The target was a BetI-type transcriptional repressor C-terminal domain-containing protein.

Target sequence: MNSSPPPLSLSITYKQAQRLTHYIQIFRRFAWENIEPTAERNAELRALQALHGRIMSKMDQHNESITLSIMPDERLAMKMMISHVLGRYQVSAATRERTLAIADLTALKSFLDGN

Starting minibinder sequence: MSKAFEEFVETMNKAMRFLEKADEQPKTERLAKAVKELKKLLNRLSQAESKEEFEKIEKEILKLIEEN

Structure prediction before any mutation:
């Protein structure tokens, strides 16, 4: 019997988790309207929805550090989200939100790329 | 990129700024209630699966922020 690959362990601050939920919503808002409604798209968006729910649940504990278990289907969906949202902020006006988003998403991309 | 999507991104930025500002102020009953309601709206937003659902909840978020 083959075992499932283990989830990735991501440790982030409460504020980073809060911002991550907003990046997820930005991508989901875009994708539901603009990406072809295939079963694959729907599965990826629902994986992000599940991740969002777990992040919110962890944030309710009010710890300054949050550890997330990133499931394999969520990892793929996160890569798509990062590509879109990072690209959007890279071409937007220089704001505090842009600076934070670029830093957050670049670090998260490096984490996912490095396994 | 549509005007509606850009407005949504700005709404998300406003919600984030509201939460950050609330953490920096003395806690009152009114502010605590507003933060709790905003978090409920953000949780409902996580379950939206259409442009129309996102826009409905976005309007509620903006109204909450304007009233507080």
């Amino acid at each position: 019997m083959n075992s499932s690959p283990p989830p990735l362990s991501l440790s982030i601050t409460y504020k980073q988790a809060q911002r991550l939920t907003h990046y997820i919503q930005i991508f989901r808002r875009f994708a539901w309207e603009n990406i072809e409604p295939t079963a694959e798209r729907n599965a990826e968006l629902r994986a992000l929805q599940a991740l969002h729910g777990r992040i919110m649940s962890k944030m309710d504990q009010h710890n300054e550090s949050i550890t997330l278990s990133i499931m394999p289907d969520e990892r793929l969906a996160m890569k798509m989200m990062i590509s879109h949202v990072l690209g959007r902020y890279q071409v937007s006006a220089a704001t505090r939100e842009r600076t934070l988003a670029i830093a957050d998403l670049t670090a998260l991309k490096s984490f996912l790329d490095g396994n | 990129m549509s005007k509606a999507f850009e407005e949504f991104v700005e709404t998300m930025n406003k919600a984030m700024r509201f939460l950050e500002k609330a953490d920096e102020q003395p806690k009152t009953e009114r502010l605590a209630k507003a933060v709790k309601e905003l978090k409920k709206l953000l949780n409902r937003l996580s379950q939206a699966e259409s442009k129309e659902e996102f826009e409905k909840i976005e309007k509620e978020i903006l109204k909450l922020i304007e009233e507080n």

All structures and outcomes described here were computed with a model, and although plausible, none was checked by experiment.

## Mutant 1: L42D

L42, in helix 2 of the binder, rested against target H22. Predicted binding was stronger with aspartate, and this mutant became the parent. D42 formed hydrogen bonds with target Q25 and H52, suggesting that this polar patch suited an acceptor better than a hydrocarbon. Elsewhere, binder M16 reached target Y23 and binder A48 gained a backbone hydrogen bond to target W32, while binder L45 lost one to Q25.

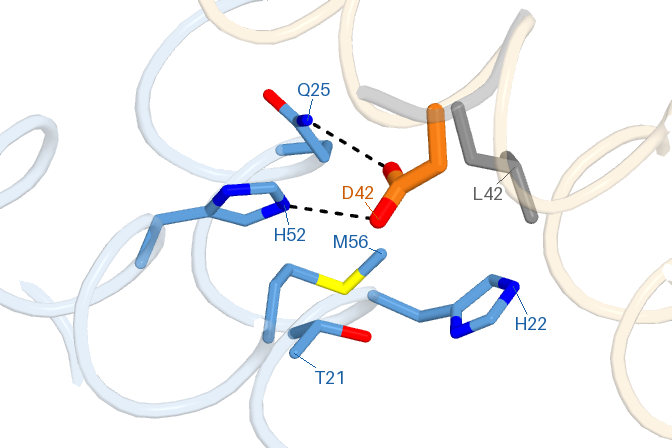
The L42D swap, with the old side chain in gray, the new one in orange and target T21, H22, Q25, H52 and M56 in blue. Only one of the repeated predictions is pictured each time, with dashes for its possible hydrogen bonds; some don't hold up in repeat predictions, and the text doesn't count them.

## Mutant 2: N43W+A48V

Binder N43, in helix 2, only grazed target H52 and M56, while the backbone of loop residue A48 hydrogen-bonded to target R28 and W32. Predicted binding was essentially unchanged, and the parent was kept. W43 lay against target G53 and M56, but V48 lost the bond to W32. The swaps may have offset each other, or each may have mattered little.

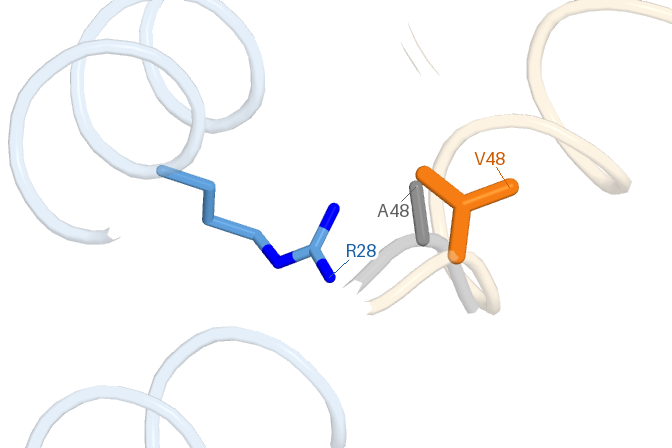
The A48V swap beside target R28.

## Mutant 3: S46A

Binder S46, in helix 2, touched target H52 and made backbone hydrogen bonds to target R28 and Q49. The calculation was indifferent to alanine, and the parent stayed. A46 preserved all these contacts, so the serine hydroxyl appeared dispensable.

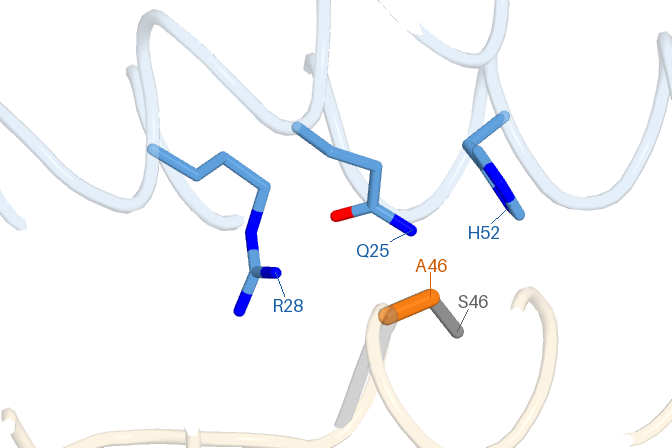
S46A with target Q25, R28 and H52.

## Mutant 4: D42L+S46A

In the parent, D42 hydrogen-bonded to target Q25 and H52, and S46 contacted target R28, Q49 and H52. The modelled interface deteriorated with this pair. L42 returned to target H22 and gave up the aspartate's bonds, while A46 kept the serine's contacts. Since S46A alone had been neutral, the loss probably came from position 42.

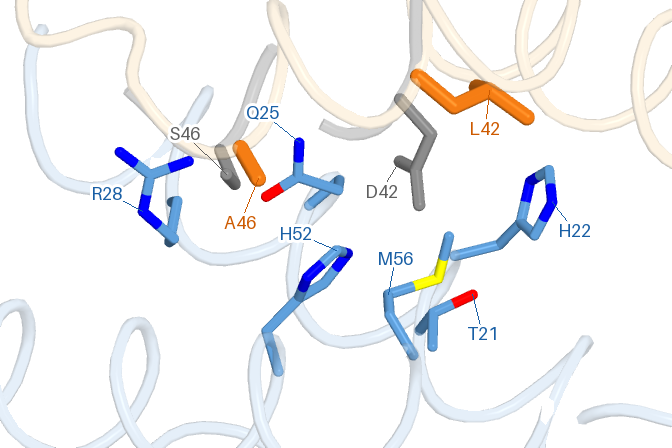
D42L+S46A with target H22, Q25, R28 and H52.

## Mutant 5: S46H

Histidine replaced binder S46, which sat against target H52 with its backbone bonded to target R28 and Q49. This mutant was expected to be a weaker binder. H46 added a hydrogen bond to H52 and further contact with Q49, but binder A48 lost its bond to target W32. A ring may have been harder to accommodate next to the loop than serine or alanine.

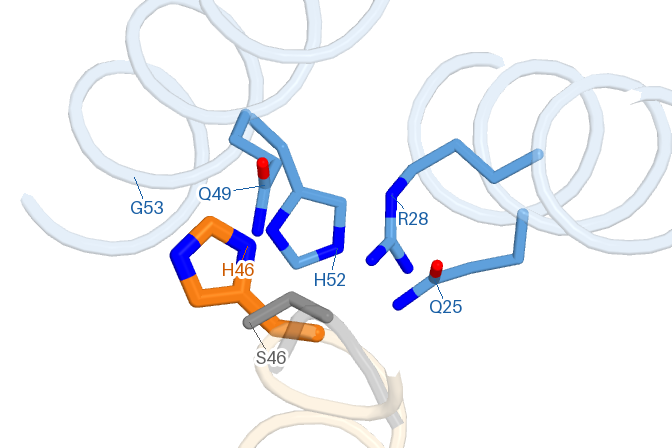
S46H among target Q25, R28, Q49, H52 and G53.

## Mutant 6: F5V+V9A

In binder helix 1, F5 lay against target I26, R29, F30 and R88, and V9 touched I26. Shrinking both left predicted binding about the same, and neither swap was retained. V5 kept only F30, A9 still reached I26, and binder M1 picked up target H84. Smaller nonpolar side chains apparently sufficed here.

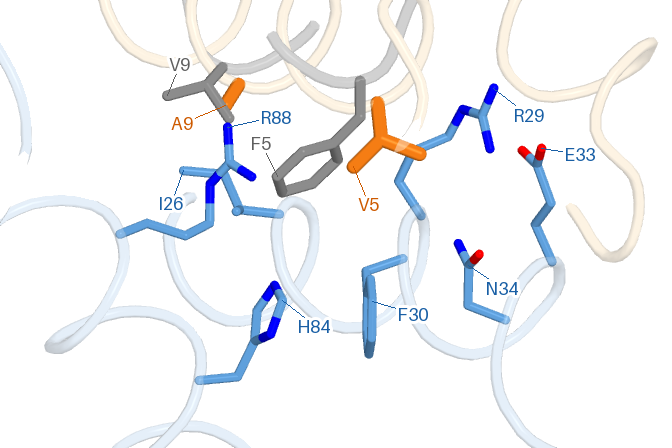
F5V+V9A facing target I26, R29, F30, H84 and R88.

## Mutant 7: M12F

Binder M12, in helix 1, nestled against target H22 and I26. Phenylalanine was strongly disfavored by the calculation. F12 kept both partners and added target Q25, but binder F8 lost Q25 and binder F5 lost target R29. Despite new contacts elsewhere, including a salt bridge from binder K39 to target D60, the rigid ring probably disturbed a fit that flexible methionine allowed.

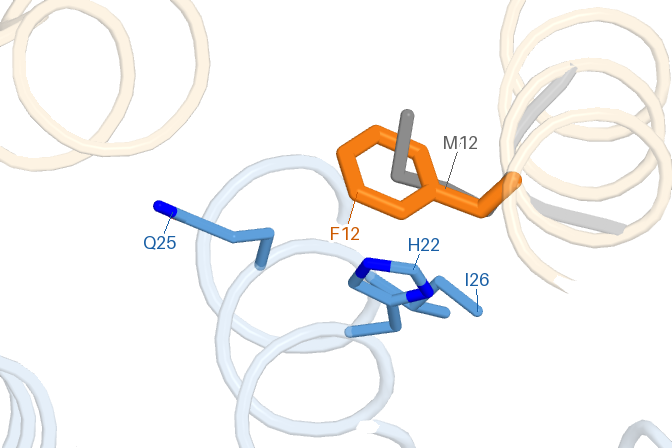
M12F with target H22, Q25 and I26.

## Mutant 8: D42Y

Tyrosine took the place of binder D42, the hydrogen-bond partner of target Q25 and H52. Predicted binding was reduced. Y42 made only glancing contact with target T21, Q25, H52 and M56, and binder F8 and M12 both came away from target I26. Like leucine, tyrosine seemed unable to replace the carboxylate's polar bonds.

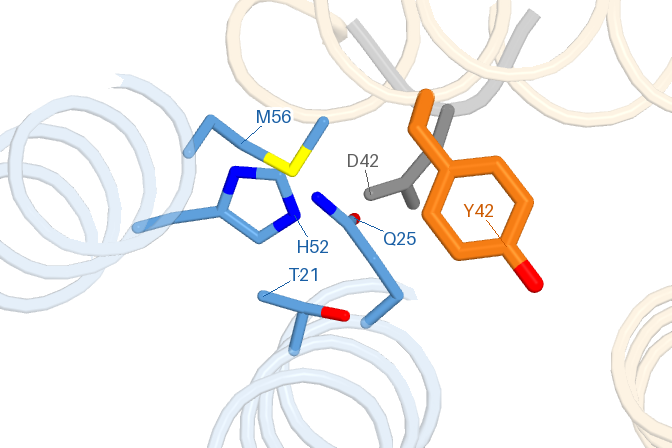
D42Y near target T21, Q25, H52 and M56.

## Mutant 9: R17W

Binder R17, in helix 1, formed a salt bridge with target E97. With tryptophan there, predicted binding was weaker. W17 leaned on target R96 instead, and this contact presumably did not repay the loss of the charge pair.

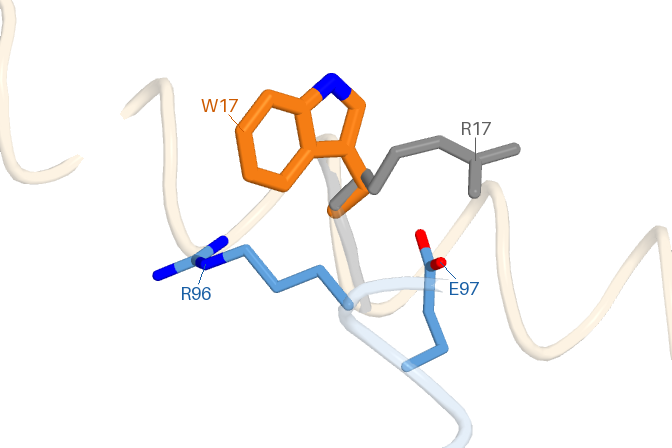
R17W beside target R96 and E97.

## Mutant 10: A48I

Binder A48, between helices 2 and 3, held target R28 and W32 through its backbone. The modelled interface deteriorated sharply with isoleucine. I48 kept the R28 bond and lost the W32 bond, as V48 had in the neutral mutant 2, but this time binder S46 also lost its backbone bond to R28. The larger side chain may have displaced the end of helix 2 more than valine did.

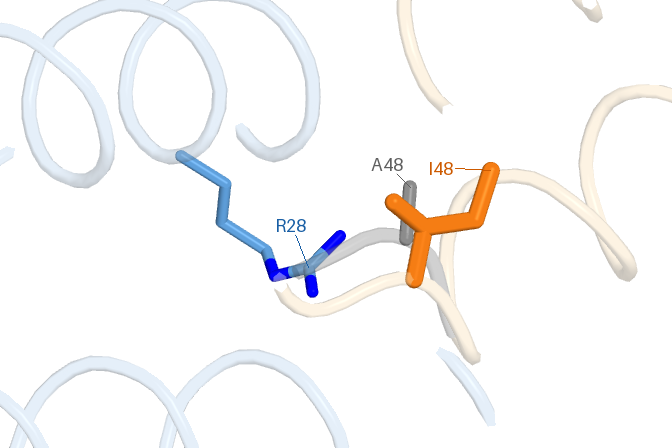
A48I next to target R28.

## Mutant 11: D42E

This swap lengthened binder D42, bonded to target Q25 and H52, while keeping its charge. Predicted binding held steady, and aspartate stayed in the parent. E42 hydrogen-bonded to target H22 instead, and binder L45 regained its backbone bond to Q25, although binder A48 lost its bond to target W32. Either acid could apparently find a polar partner in this patch.

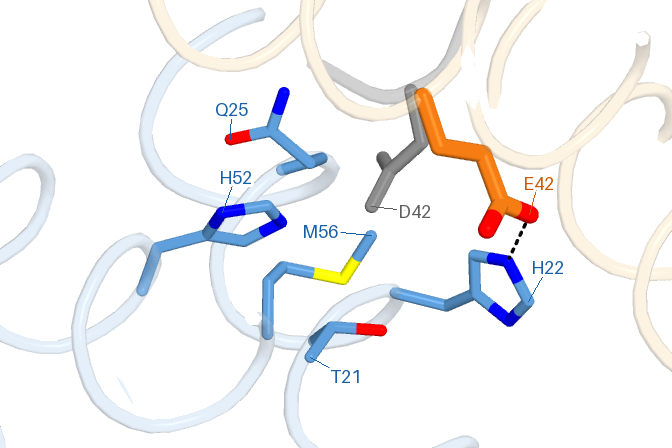
D42E with target T21, H22, Q25, H52 and M56.

## Mutant 12: F8H+M16W

In binder helix 1, F8 covered target Q25, I26 and R29, and M16 contacted target R19, H22 and Y23. The double mutant was expected to be a much weaker binder. H8 still touched I26 and R29 and hydrogen-bonded to the Q25 backbone, while W16 traded H22 and Y23 for target E97 and L100. Greater polarity at position 8, greater bulk at 16, or both could have been responsible.

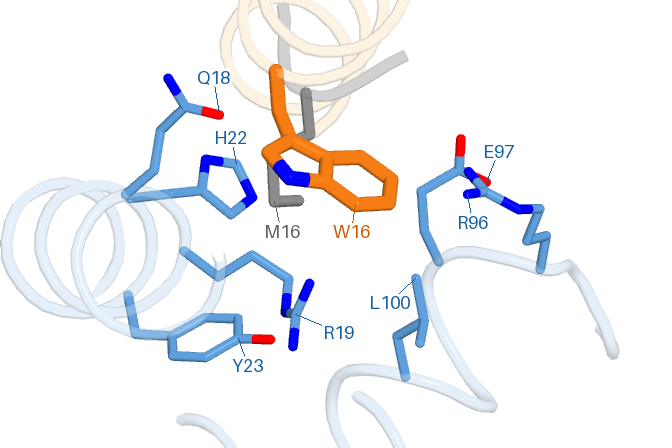
The M16W swap among target R19, H22, Y23, E97 and L100.

## Mutant 13: N43Y

Binder N43 lay at the margin of the interface, just brushing target H52 and M56. Tyrosine was neither favored nor disfavored by the calculation and was not adopted. Y43 found no lasting partner on the target, consistent with a position that contributed little.

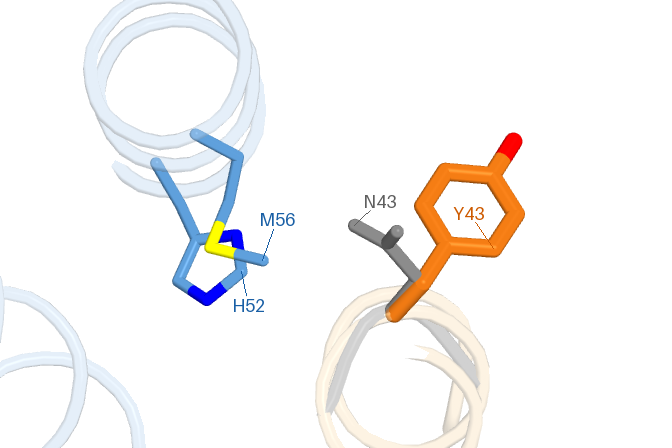
N43Y with target H52 and M56.

## Mutant 14: N13H+S46A

Binder N13, in helix 1, hydrogen-bonded to target Y89 and touched target E97, while binder S46 contacted target R28, Q49 and H52. The modelled interface improved, and both swaps passed into the new parent. H13 kept the asparagine's contacts and also settled against Y89, whereas A46 reproduced those of serine. Because S46A alone had been neutral, the gain most likely came from histidine, whose ring can offer both a hydrogen bond and a flat contact surface.

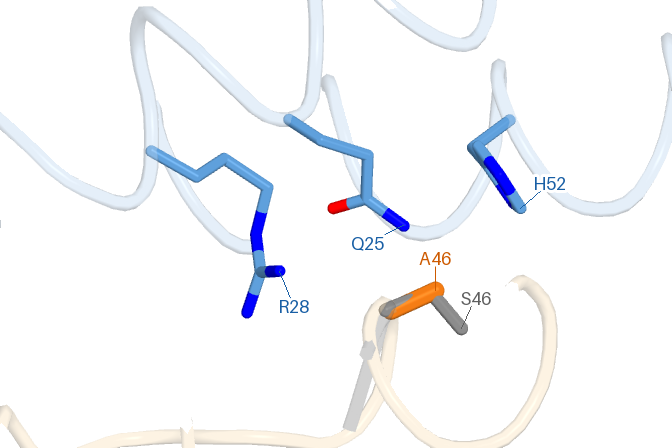
The S46A swap beside target Q25, R28 and H52.

## Mutant 15: F8A

Alanine removed the ring of binder F8, which spanned target Q25, I26 and R29. Predicted binding was far weaker than for the new parent. A8 still touched I26 and R29 but not Q25. Farther away, binder M1 lost target F30, and binder A48 and E49 lost target W32. The ring thus seemed to help seat the binder well beyond its immediate neighbors.

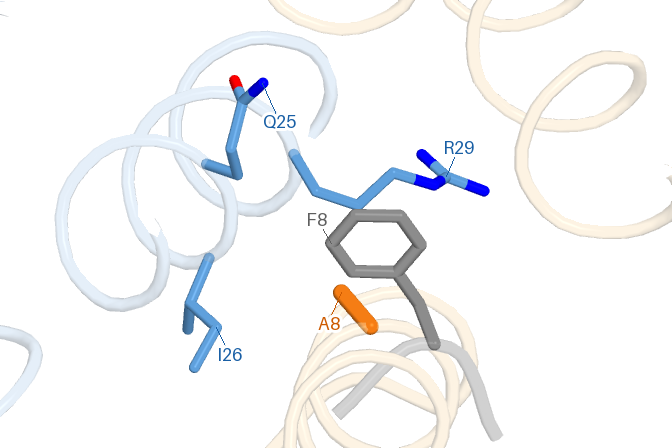
F8A facing target Q25, I26 and R29.

## Mutant 16: F5Y

A hydroxyl was added to binder F5, which adjoined target I26, R29, F30 and R88. There was no appreciable change in predicted binding, so the parent stood. Y5 gained a hydrogen bond to target H84 and lost contact with R29. Together with mutant 6, this pointed to a tolerant position.

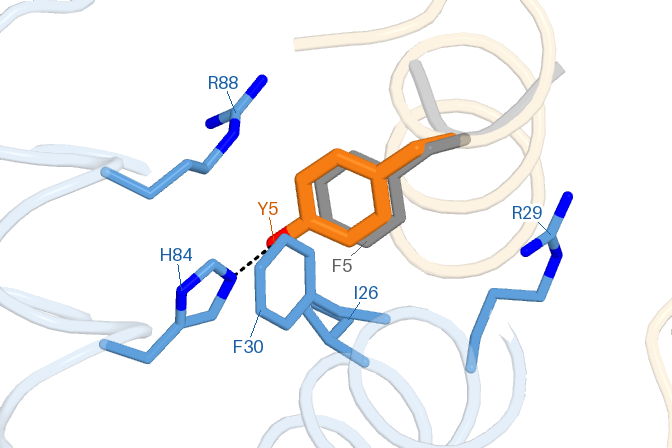
F5Y among target I26, R29, F30, H84 and R88.

## Mutant 17: F54L

Binder F54, in helix 3, pressed against target R28, R29 and W32. Predicted binding was greatly reduced by leucine. L54 no longer reached R28, and binder A48 and E49 parted from W32. A broad aromatic face probably suited the flat arginine and tryptophan side chains and helped hold the adjacent loop in place.

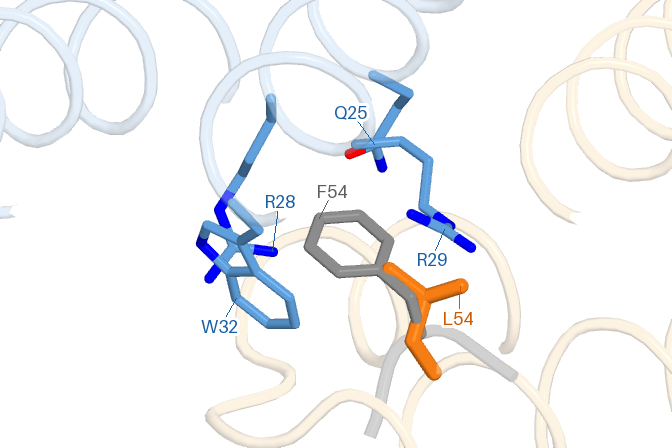
F54L with target Q25, R28, R29 and W32.

## Mutant 18: F8L+V9T

Binder F8 lay over target Q25, I26 and R29, and binder V9 touched target I26 and R88. The calculation heavily disfavored this pair. L8 kept the same partners, T9 exchanged R88 for target Y89, and binder M1 lost target F30. These modest changes did not explain so large an effect. Loss of the phenyl ring would fit the other position 8 mutants, but the polar threonine could also have contributed.

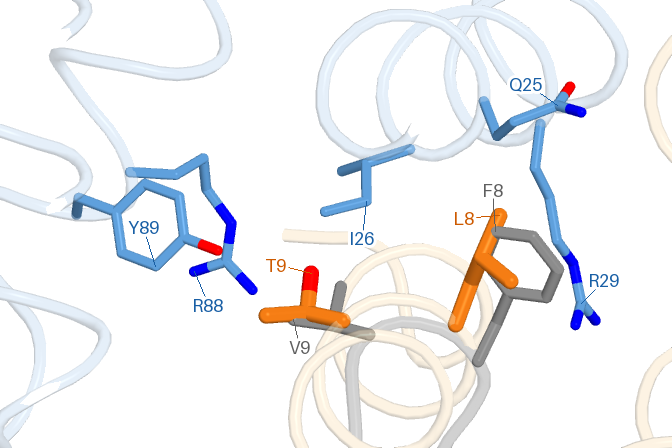
F8L+V9T with target Q25, I26, R29, R88 and Y89.

## Final design and the target's preferences

The best design was mutant 14, which carried N13H+L42D+S46A relative to the start. Its predicted binding was much stronger than that of the starting design, and its interface was modelled with confidence.

Final sequence: MSKAFEEFVETMHKAMRFLEKADEQPKTERLAKAVKELKKLDNRLAQAESKEEFEKIEKEILKLIEEN

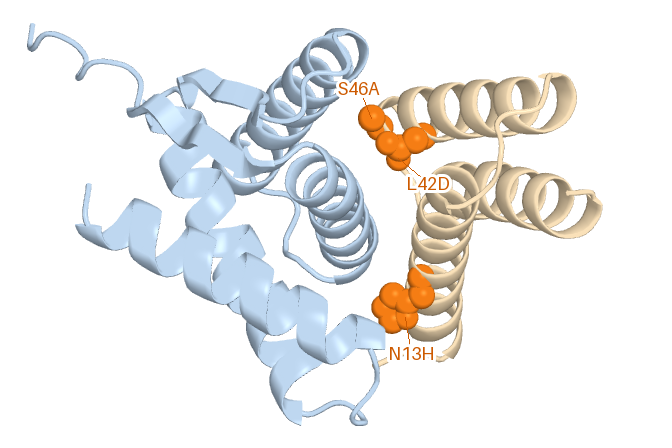
The whole final complex, with the target in pale blue, the binder in pale orange and the side chains changed by N13H+L42D+S46A as orange spheres.

Along binder helix 1, the predictions favored a nonpolar core of F8 and flexible M12 over target H22, Q25, I26 and R29. Beside it, they favored histidine at binder position 13 against target Y89 and a positive side chain at 17 opposite target E97. In helix 2, they preferred an acid at 42, able to hydrogen-bond within the target's H22, Q25 and H52 patch. Small residues at binder positions 46 and 48 suited the backbone bonds to target R28, W32 and Q49, and aromatic F54 in helix 3 suited target R28, R29 and W32. Salt bridges from binder E6, E20, K51 and E55 to target R88, R96, E33 and R29, respectively, were also modelled but never probed.

Binder positions 5 and 43 appeared tolerant. The predictions argued against shrinking F8 or F54, placing a rigid ring at 12 or 46, putting isoleucine at 48, or exchanging the charges at 17 and 42 for large hydrophobic side chains.